# Designing a nanobody against a DUF6898 protein

The target, a DUF6898 domain-containing protein from Alphaproteobacteria: MADKSQVKSEVYFEITVIGGSAKVAAVDAATLIEVAVIGPARASVADLKRLALGKLKARIARERRTLEKP

The starting nanobody: QVQLVESGGGVVQPGRSLRLSCAASGSTSGIYIMGWYRQAPGKQRELVASINVRSSSTNYADSVKGRFTISRDNSKNTMYLQMNSLKPEDTAVYYCYAFVLPVAPDSGIDYDEYWGQGTQVTVSS

Modelled complex:
């Protein structure tokens, strides 16, 4: 019988600040799917990370829906 | 639930070839990556080859590059591993593997992995 397990993925963040803007990229280690958000450089890094993570989760859900619609 | 059934293993002499097959059935629509792992006695299970279902991008362990080729038949939900120029160090149980995207991730990003029961490949003179 097929064996099943669950994999909890890690998310990596890369923060780049240029002028008055900050870019936060989030990468899902298990799939290498990447998204980014841009906000003011003075914005909370934790808030930008939270936004990037939400965007990443939405992108993963979209990829699943695309697979289901051949 | 996803079921994975491997076939094609056997005993062969060094330098010969084998072709492994893996048939996926059940709730297969979310499969994002398929691949092959192998485990020799006393060693940890290691990735041999993988293929992204959407992009067809492939990945190979260094030890098999140029000798093994992973492929997929979309119409039959079947994946293959062509193993050429086999060496004694390729001796292992080969497991089919599937990596499934969640419908909607919530607090964590959790993926389901599925494994076949394995097929023995033995390379011996």
């Amino acid at each position: 019988m097929a064996d099943k397990s669950q994999v909890k993925s890690e998310v990596y963040f890369e923060i780049t600040v240029i002028g008055g803007s900050a870019k936060v990229a989030a990468v899902d280690a298990a799939t290498l799917i990447e998204v980014a958000v841009i906000g003011p450089a003075r914005a909370s890094v934790a808030d930008l990370k939270r936004l990037a993570l939400g965007k990443l989760k939405a992108r993963i859900a979209r990829e699943r829906r695309t697979l289901e619609k051949p | 639930q996803v079921q994975l059934v491997e076939s094609g293993g056997g005993v062969v002499q060094p330098g010969r070839s084998l072709r492994l097959s893996c048939a996926a059935s059940g709730s297969t629509s979310g499969i994002y990556i398929m691949g092959w792992y192998r485990q020799a006695p006393g060693k940890q299970r290691e990735l041999v080859a993988s293929i992204n279902v959407r992009s067809s991008s492939t990945n190979y362990a260094d030890s098999v590059k140029g000798r093994f080729t992973i492929s997929r038949d979309n119409s039959k939900n079947t994946m293959y591993l062509q193993m050429n120029s086999l060496k004694p160090e390729d001796t292992a149980v080969y497991y089919c593997y599937a990596f499934v995207l969640p419908v909607a991730p919530d607090s964590g990003i959790d993926y389901d992995e599925y494994w076949g029961q394995g097929t023995q490949v033995t390379v011996s003179s």

The nanobody meets the target mainly through CDR3. Binder residues 101 to 109 lie against a target helix bearing Lys57, Ile60 and Arg64. The chain then pairs, backbone to backbone, with the target's N-terminal strand and the adjoining Ser9. CDR1 and CDR2 reach the helix near target Leu67, and both CDR1 and CDR3 touch a target loop at Thr31.

All structures and binding outcomes here are predictions from modeled interfaces, not measurements. Numbering is sequential along each chain, with no antibody scheme. Every edit is to the nanobody, and each design is compared with the baseline, the best design up to that point.

## The loops facing the helix

What happens with isoleucine in place of Val53 in CDR2 and serine in place of Pro105 in CDR3?

Result: Predicted binding is much weaker, and the edits are dropped. Val53 only grazes target Leu67, whereas Pro105 rests on Lys57, Ile60 and Ala61 of the helix. A small polar serine may cover that surface poorly, but the design has no reliable pose and neither edit is tested alone.

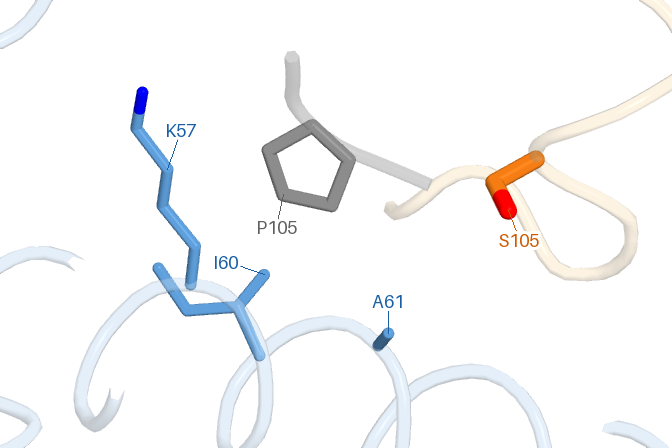
Serine in place of Pro105, overlaid on the baseline pose by target Lys57, Ile60 and Ala61, with the old side chain gray, the new one orange and target residues blue. Only one of the repeated predictions is pictured each time, with dashes for its possible hydrogen bonds; the description keeps to bonds found in a majority of the models.

How does glycine in place of Ser107, in CDR3, affect the design?

Result: It is expected to reduce affinity sharply, so serine stays. Ser107 makes a backbone hydrogen bond to target Lys57. Glycine could make the same bond, yet no convincing complex emerges, perhaps because the added flexibility unsettles the loop.

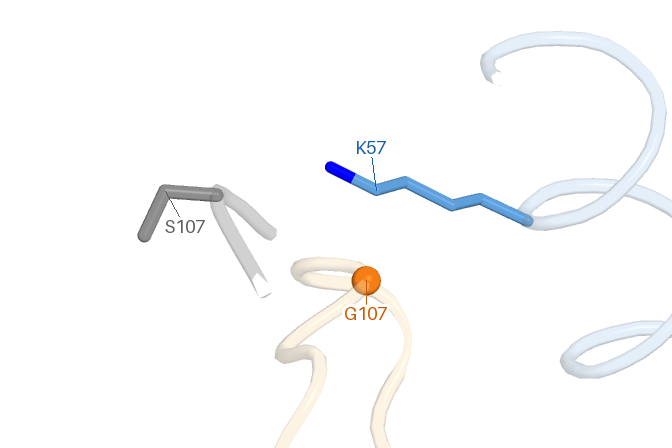
Glycine in place of Ser107, overlaid on the baseline pose beside target Lys57.

What about glycine in place of Leu101, earlier in CDR3?

Result: This edit is predicted to be very damaging and is discarded. Leu101 lies against target Glu63, Arg64 and Leu67, with a backbone hydrogen bond to Arg64. With glycine the binder cannot be placed reliably. The likely cost is the nonpolar bulk that covers Leu67 and the carbon stems of its charged neighbors.

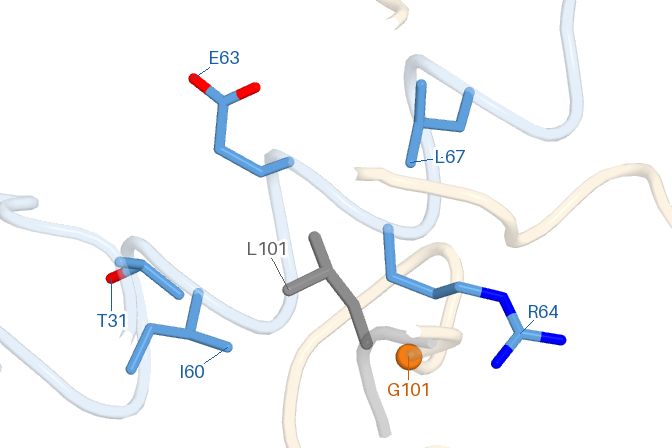
Glycine in place of Leu101, overlaid on the baseline pose near target Glu63, Arg64 and Leu67.

## CDR3 at the N-terminus and the helix

What does tryptophan in place of Tyr114, at the end of CDR3, do?

Result: Predicted binding is stronger, and this design becomes the baseline. Tyrosine touches target Lys4, while tryptophan reaches Ala2 as well. Its broader ring plausibly covers more of the target's N-terminus. Elsewhere, binder Trp115 gains a hydrogen bond to target Ser5, and binder Tyr32 gains contact with target Glu63.

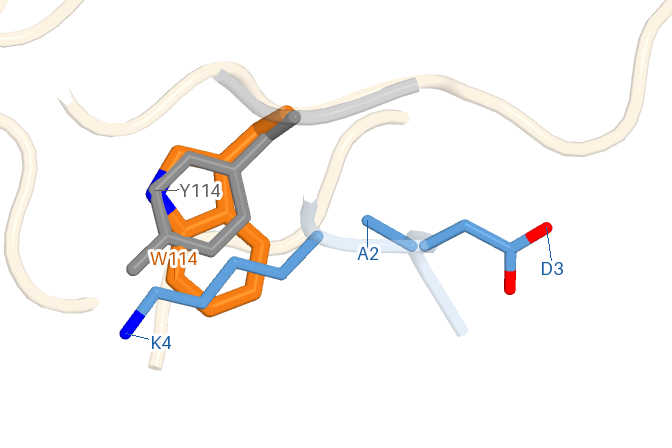
Tryptophan in place of Tyr114, with target Ala2, Asp3 and Lys4.

How does valine in place of Pro105 fare?

Result: The edit is expected to enhance affinity and is carried forward. Valine keeps proline's contacts with target Lys57 and Ile60 but loses Ala61, and binder Asp106 loses its backbone hydrogen bond to Lys57. The contacts therefore do not explain the gain. One reading, which also fits the serine design, is that this position wants a nonpolar side chain but does not need proline's ring.

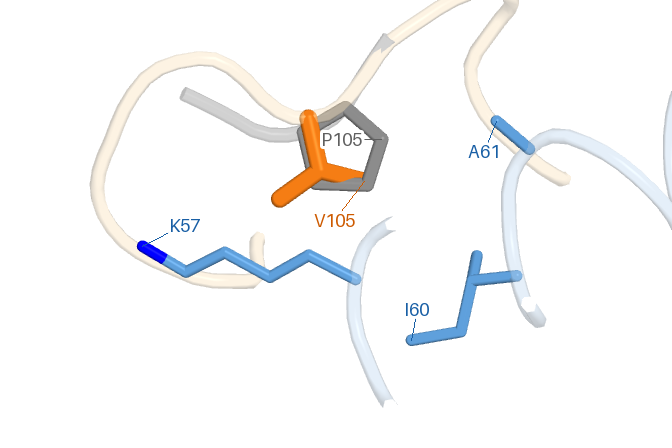
Valine in place of Pro105, with target Lys57, Ile60 and Ala61.

## CDR3 along the strand and the neighboring loop

What follows from glutamate in place of Asp110 together with aspartate in place of Glu113?

Result: Predicted binding is greatly reduced, and the baseline stands. Asp110 only brushes target Val7 and Lys8, and the longer glutamate settles against Lys8. Asp113 keeps the backbone pairing with target Ser5 and the contact with Val7, but loses Glu113's additional hydrogen bond to Ser5. Binder Trp115 loses its own bond to Ser5 and its packing against target Asp3, and binder Tyr32 parts from target Glu63. The far end of the strand pairing appears to loosen.

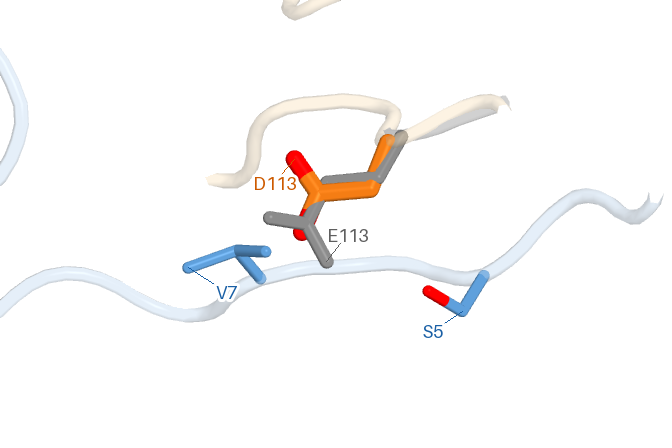
Aspartate in place of Glu113, with target Ser5 and Val7.

What is the effect of valine in place of Ile109 and phenylalanine in place of Tyr111?

Result: Predicted binding is far weaker, so neither edit is kept. Both original residues pair with the target backbone, Ile109 at Ser9 and Tyr111 at Val7. Ile109 also fits against target Leu56, Lys57 and Ile60, while Tyr111 touches Ser9, Ala30, Thr31 and Ile60 and hydrogen-bonds to Asp28. The edits remove one carbon and one hydroxyl, and no dependable pose remains. This suggests a close fit, though either loss could be responsible.

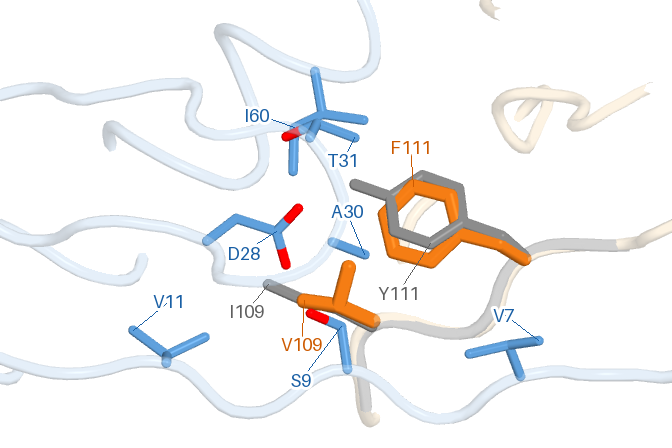
Phenylalanine in place of Tyr111 and valine in place of Ile109, with target Val7, Ser9, Asp28 and Ile60.

What does aspartate in place of Glu113 do by itself?

Result: It is predicted to be highly damaging and is set aside. Glu113 bonds to target Ser5 and touches Val7, whereas the aspartate design yields no trustworthy pose. The charge is the same, so the shorter reach may be what matters on this baseline. This edit could also account for the earlier loss alongside Glu110.

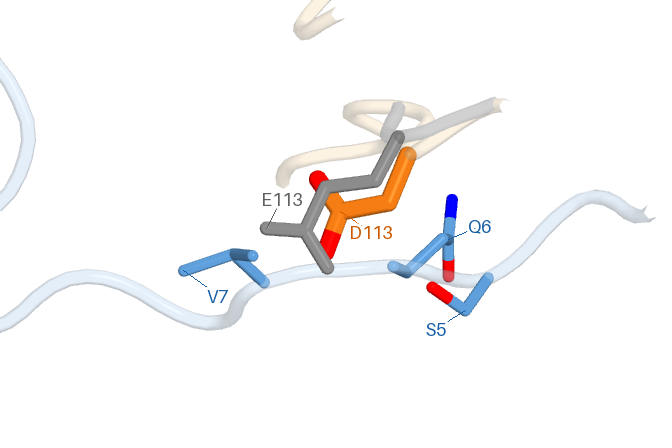
Aspartate in place of Glu113, overlaid on the baseline pose along target Ser5, Gln6 and Val7.

And arginine in place of Glu113?

Result: A large drop in affinity is expected, and glutamate stays. The modeling finds no settled complex to preserve the contacts with target Ser5 and Val7. Arginine is longer and oppositely charged, and may suit neither the Ser5 hydroxyl nor a strand that already carries Lys4 and Lys8.

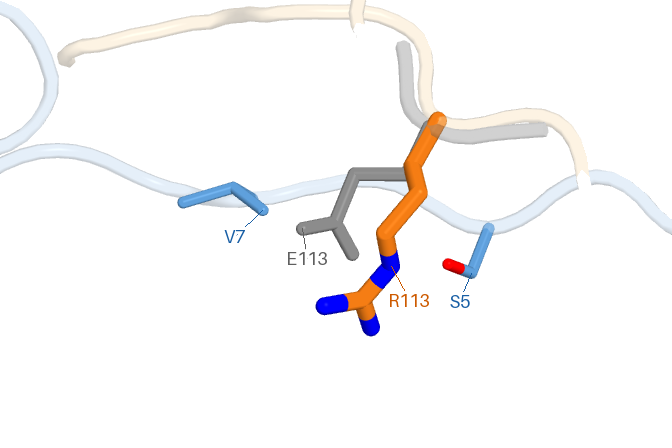
Arginine in place of Glu113, overlaid on the baseline pose by target Ser5 and Val7.

How does the design respond to leucine in place of Phe99 and glutamate in place of Asp110?

Result: Predicted binding is improved, and both edits enter the baseline. Phe99 rests on target Ala30 and Thr31, which leucine hardly reaches. Glu110 again lies against target Lys8, where its length and negative charge seem well suited, and binder Tyr32 gains contact with target Ile33. Neither edit can take the credit alone, but Glu110 is evidently compatible with a gain.

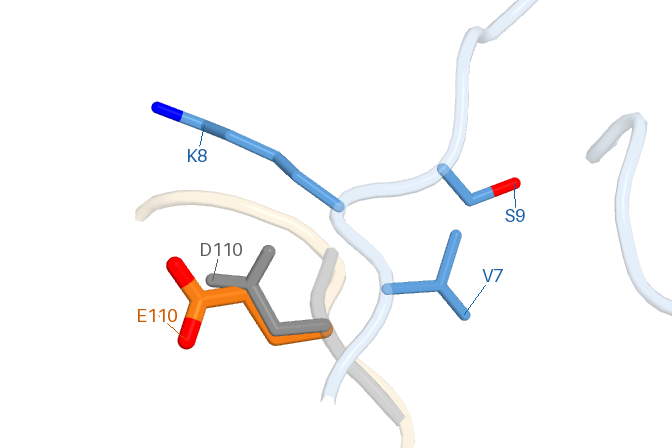
Glutamate in place of Asp110, with target Val7, Lys8 and Ser9.

## CDR1 between the target's loop and helix

What happens with lysine in place of Tyr32?

Result: Predicted binding is much weaker, and tyrosine is retained. Its ring spans target Thr31, Ile33, Glu63 and Leu67. Lysine might in principle pair with Glu63, but the design has no reliable pose. A thin, charged chain is probably a poor cover for this largely uncharged patch.

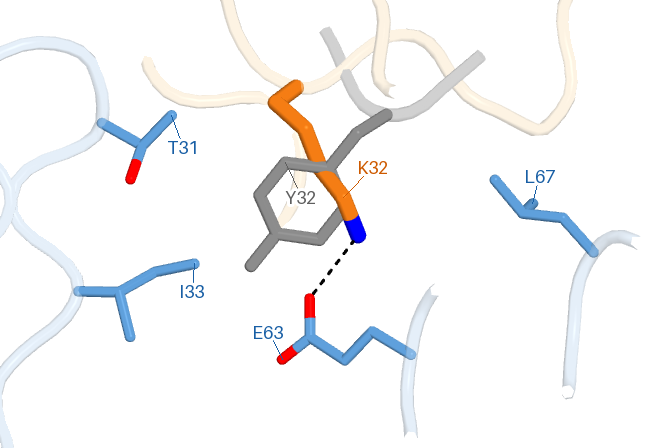
Lysine in place of Tyr32, with target Thr31, Ile33, Glu63 and Leu67.

What about leucine in place of Tyr32, with proline in place of Ala104 in CDR3?

Result: The pair is expected to reduce affinity greatly and is not kept. No clear binding mode is found. Leucine is nonpolar but lacks tyrosine's flat breadth, and proline restricts the backbone where alanine only skims target Ala61. Either could be the cause.

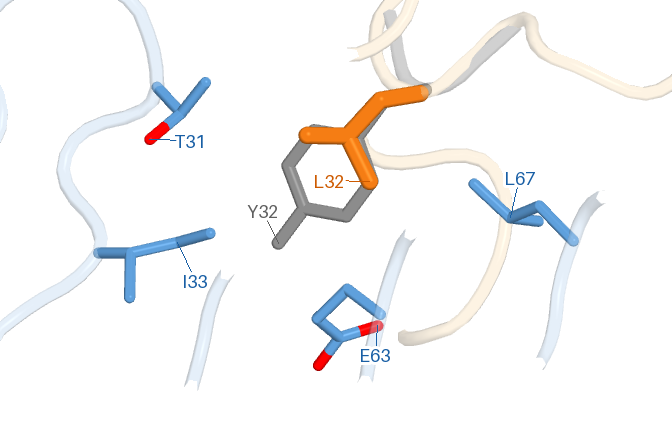
Leucine in place of Tyr32, with target Thr31, Ile33, Glu63 and Leu67.

How does arginine in place of Tyr32 compare?

Result: It is predicted to be severely damaging, leaving the baseline unchanged. Arginine has a flat end group, yet it too gives no credible pose. Together, these designs suggest that the patch around target Ile33 and Leu67 prefers an aromatic ring to a positive charge aimed at Glu63.

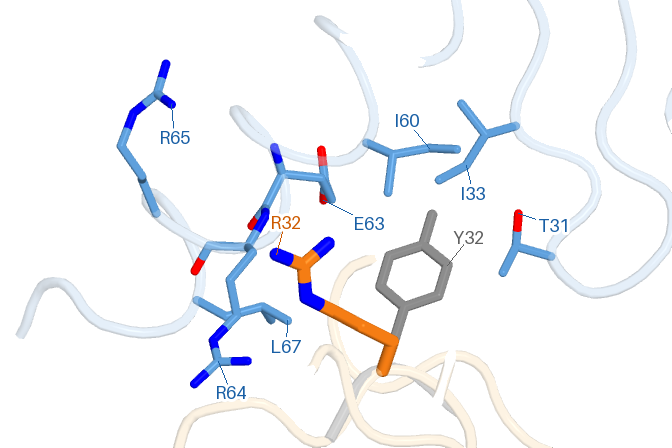
Arginine in place of Tyr32, overlaid on the baseline pose near target Thr31, Ile33, Glu63 and Leu67.

## Across CDR1 and CDR3

What comes of isoleucine in place of Thr28 in CDR1, with aspartate in place of Glu113?

Result: Predicted binding is stronger, and both edits are carried forward. Binder position 28 makes no steady target contact with either side chain. Asp113 now keeps all of glutamate's contacts with target Ser5 and Val7 and adds a hydrogen bond to the backbone of Gln6, although binder Trp115 no longer packs against target Asp3.

Aspartate's predicted effect thus depends on its surroundings. Compared with the design that tested it alone, this one also has Ile28, Leu99 and Glu110. Glu110 was not enough earlier, so Ile28 or Leu99 may help indirectly, but the contacts do not show how.

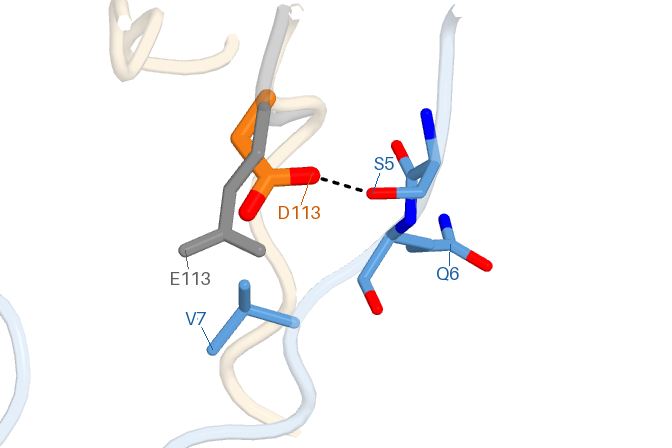
Aspartate in place of Glu113, with target Ser5, Gln6 and Val7.

What do phenylalanine in place of Leu99 and isoleucine in place of Leu101 do?

Result: Predicted binding is sharply reduced, and both leucines stay. Leu99 scarcely meets target Ala30 and Thr31, while Leu101 sits on the helix at Glu63, Arg64 and Leu67. The new design has no dependable pose. Earlier baselines accommodated Phe99, so suspicion falls on isoleucine, whose branch near the backbone may fit the helix poorly. That edit is not isolated, however.

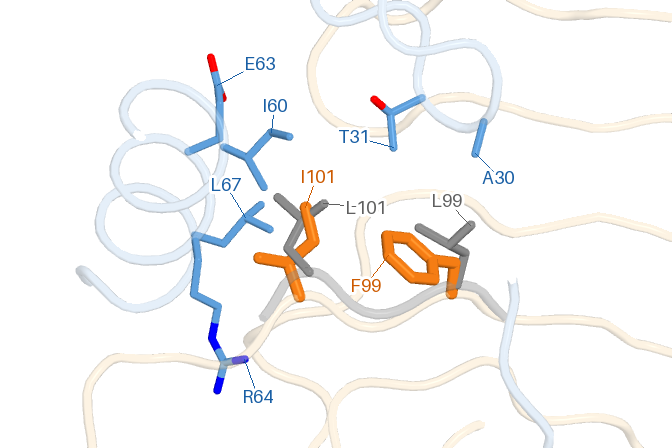
Isoleucine in place of Leu101 and phenylalanine in place of Leu99, overlaid on the baseline pose near target Ala30, Thr31, Arg64 and Leu67.

What is the outcome with histidine in place of Tyr111 and tyrosine in place of Trp114?

Result: The edits are expected to reduce affinity and are dropped. His111 keeps the backbone pairing with target Val7 and a hydrogen bond to Asp28, but loses tyrosine's packing against Ser9, Asp28, Ala30, Thr31 and Ile60. Tyr114 touches target Lys4 but gives up Ala2.

Binder Asp113 and Trp115 also lose hydrogen bonds to target Ser5, and Asp113 its bond to Gln6. New contacts from binder Tyr32 to target Glu63, and from binder Leu99 to target Ala30 and Thr31, apparently do not compensate. Both smaller rings may contribute, since the earlier single edit already favored tryptophan at 114.

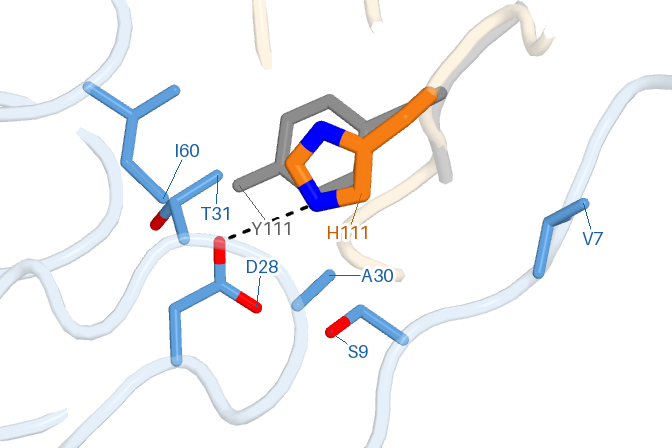
Histidine in place of Tyr111, with target Val7, Ser9, Asp28, Ala30, Thr31 and Ile60.

What happens with valine in place of Leu101 and glycine in place of Asp112?

Result: Predicted binding is far weaker, and the baseline holds. The nanobody adopts a different pose, with Val101 against target Leu51 and Gly112 just grazing target Val37. Leu101's hold on the helix and Asp112's salt bridge to target Lys4 are both gone. Removing two anchors at once probably releases the original pose, though their shares cannot be separated.

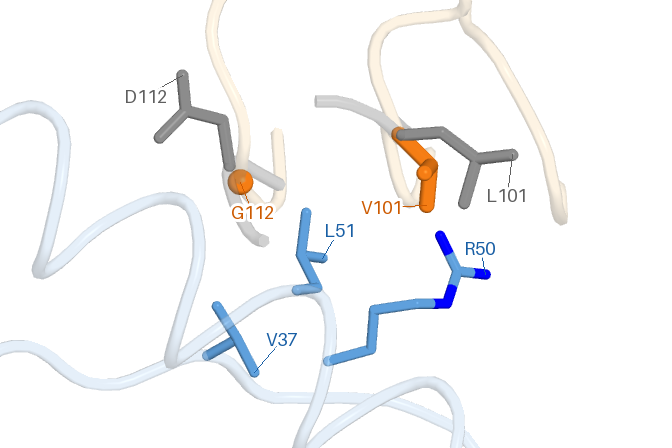
Valine in place of Leu101 and glycine in place of Asp112, with the baseline binder laid onto this design's pose near target Val37, Arg50 and Leu51.

## The whole interface

The best design overall carries Ile28, Leu99, Val105, Glu110, Asp113 and Trp114, and its predicted binding is far stronger than that of the start.

Its sequence: QVQLVESGGGVVQPGRSLRLSCAASGSISGIYIMGWYRQAPGKQRELVASINVRSSSTNYADSVKGRFTISRDNSKNTMYLQMNSLKPEDTAVYYCYALVLPVAVDSGIEYDDWWGQGTQVTVSS

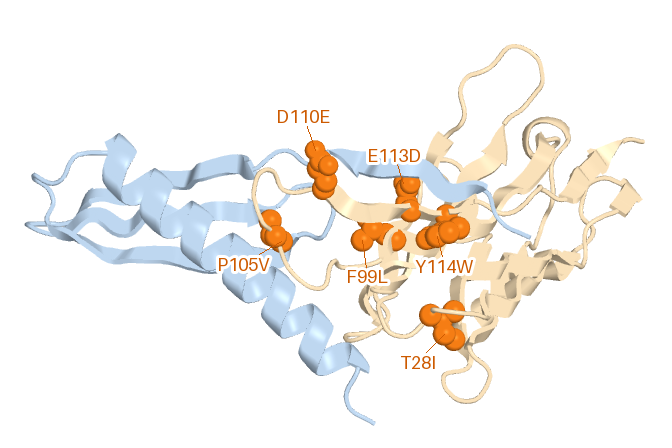
The final complex, with the target pale blue, the binder pale orange and the side chains that differ from the start as orange spheres.

Along the target's strand, the predictions favor backbone pairing through binder residues 109, 111, 113 and 115. Acidic side chains accompany it, with Glu110 at target Lys8 and Asp112 at target Lys4, and the large ring of Trp114 covers target Ala2 and Lys4. Position 113 favors an acid that can bond to target Ser5, with the preferred length depending on the rest of the binder.

Toward the helix and loop, they favor well-fitted nonpolar and aromatic side chains: Leu101 by target Arg64 and Leu67, Val105 and Ile109 by target Lys57 and Ile60, and Tyr32 over target Thr31, Ile33 and Leu67. Tyr111 supplies both broad packing and a hydrogen bond to target Asp28. Binder Arg54, never varied, keeps a salt bridge to target Glu63.

The predictions argue against glycine at 101 or 107, positive charge at 32, and arginine at 113. Trimming Ile109, Tyr111 or Asp112, or putting isoleucine or valine at 101, also looks unfavorable, although that evidence comes only from paired edits.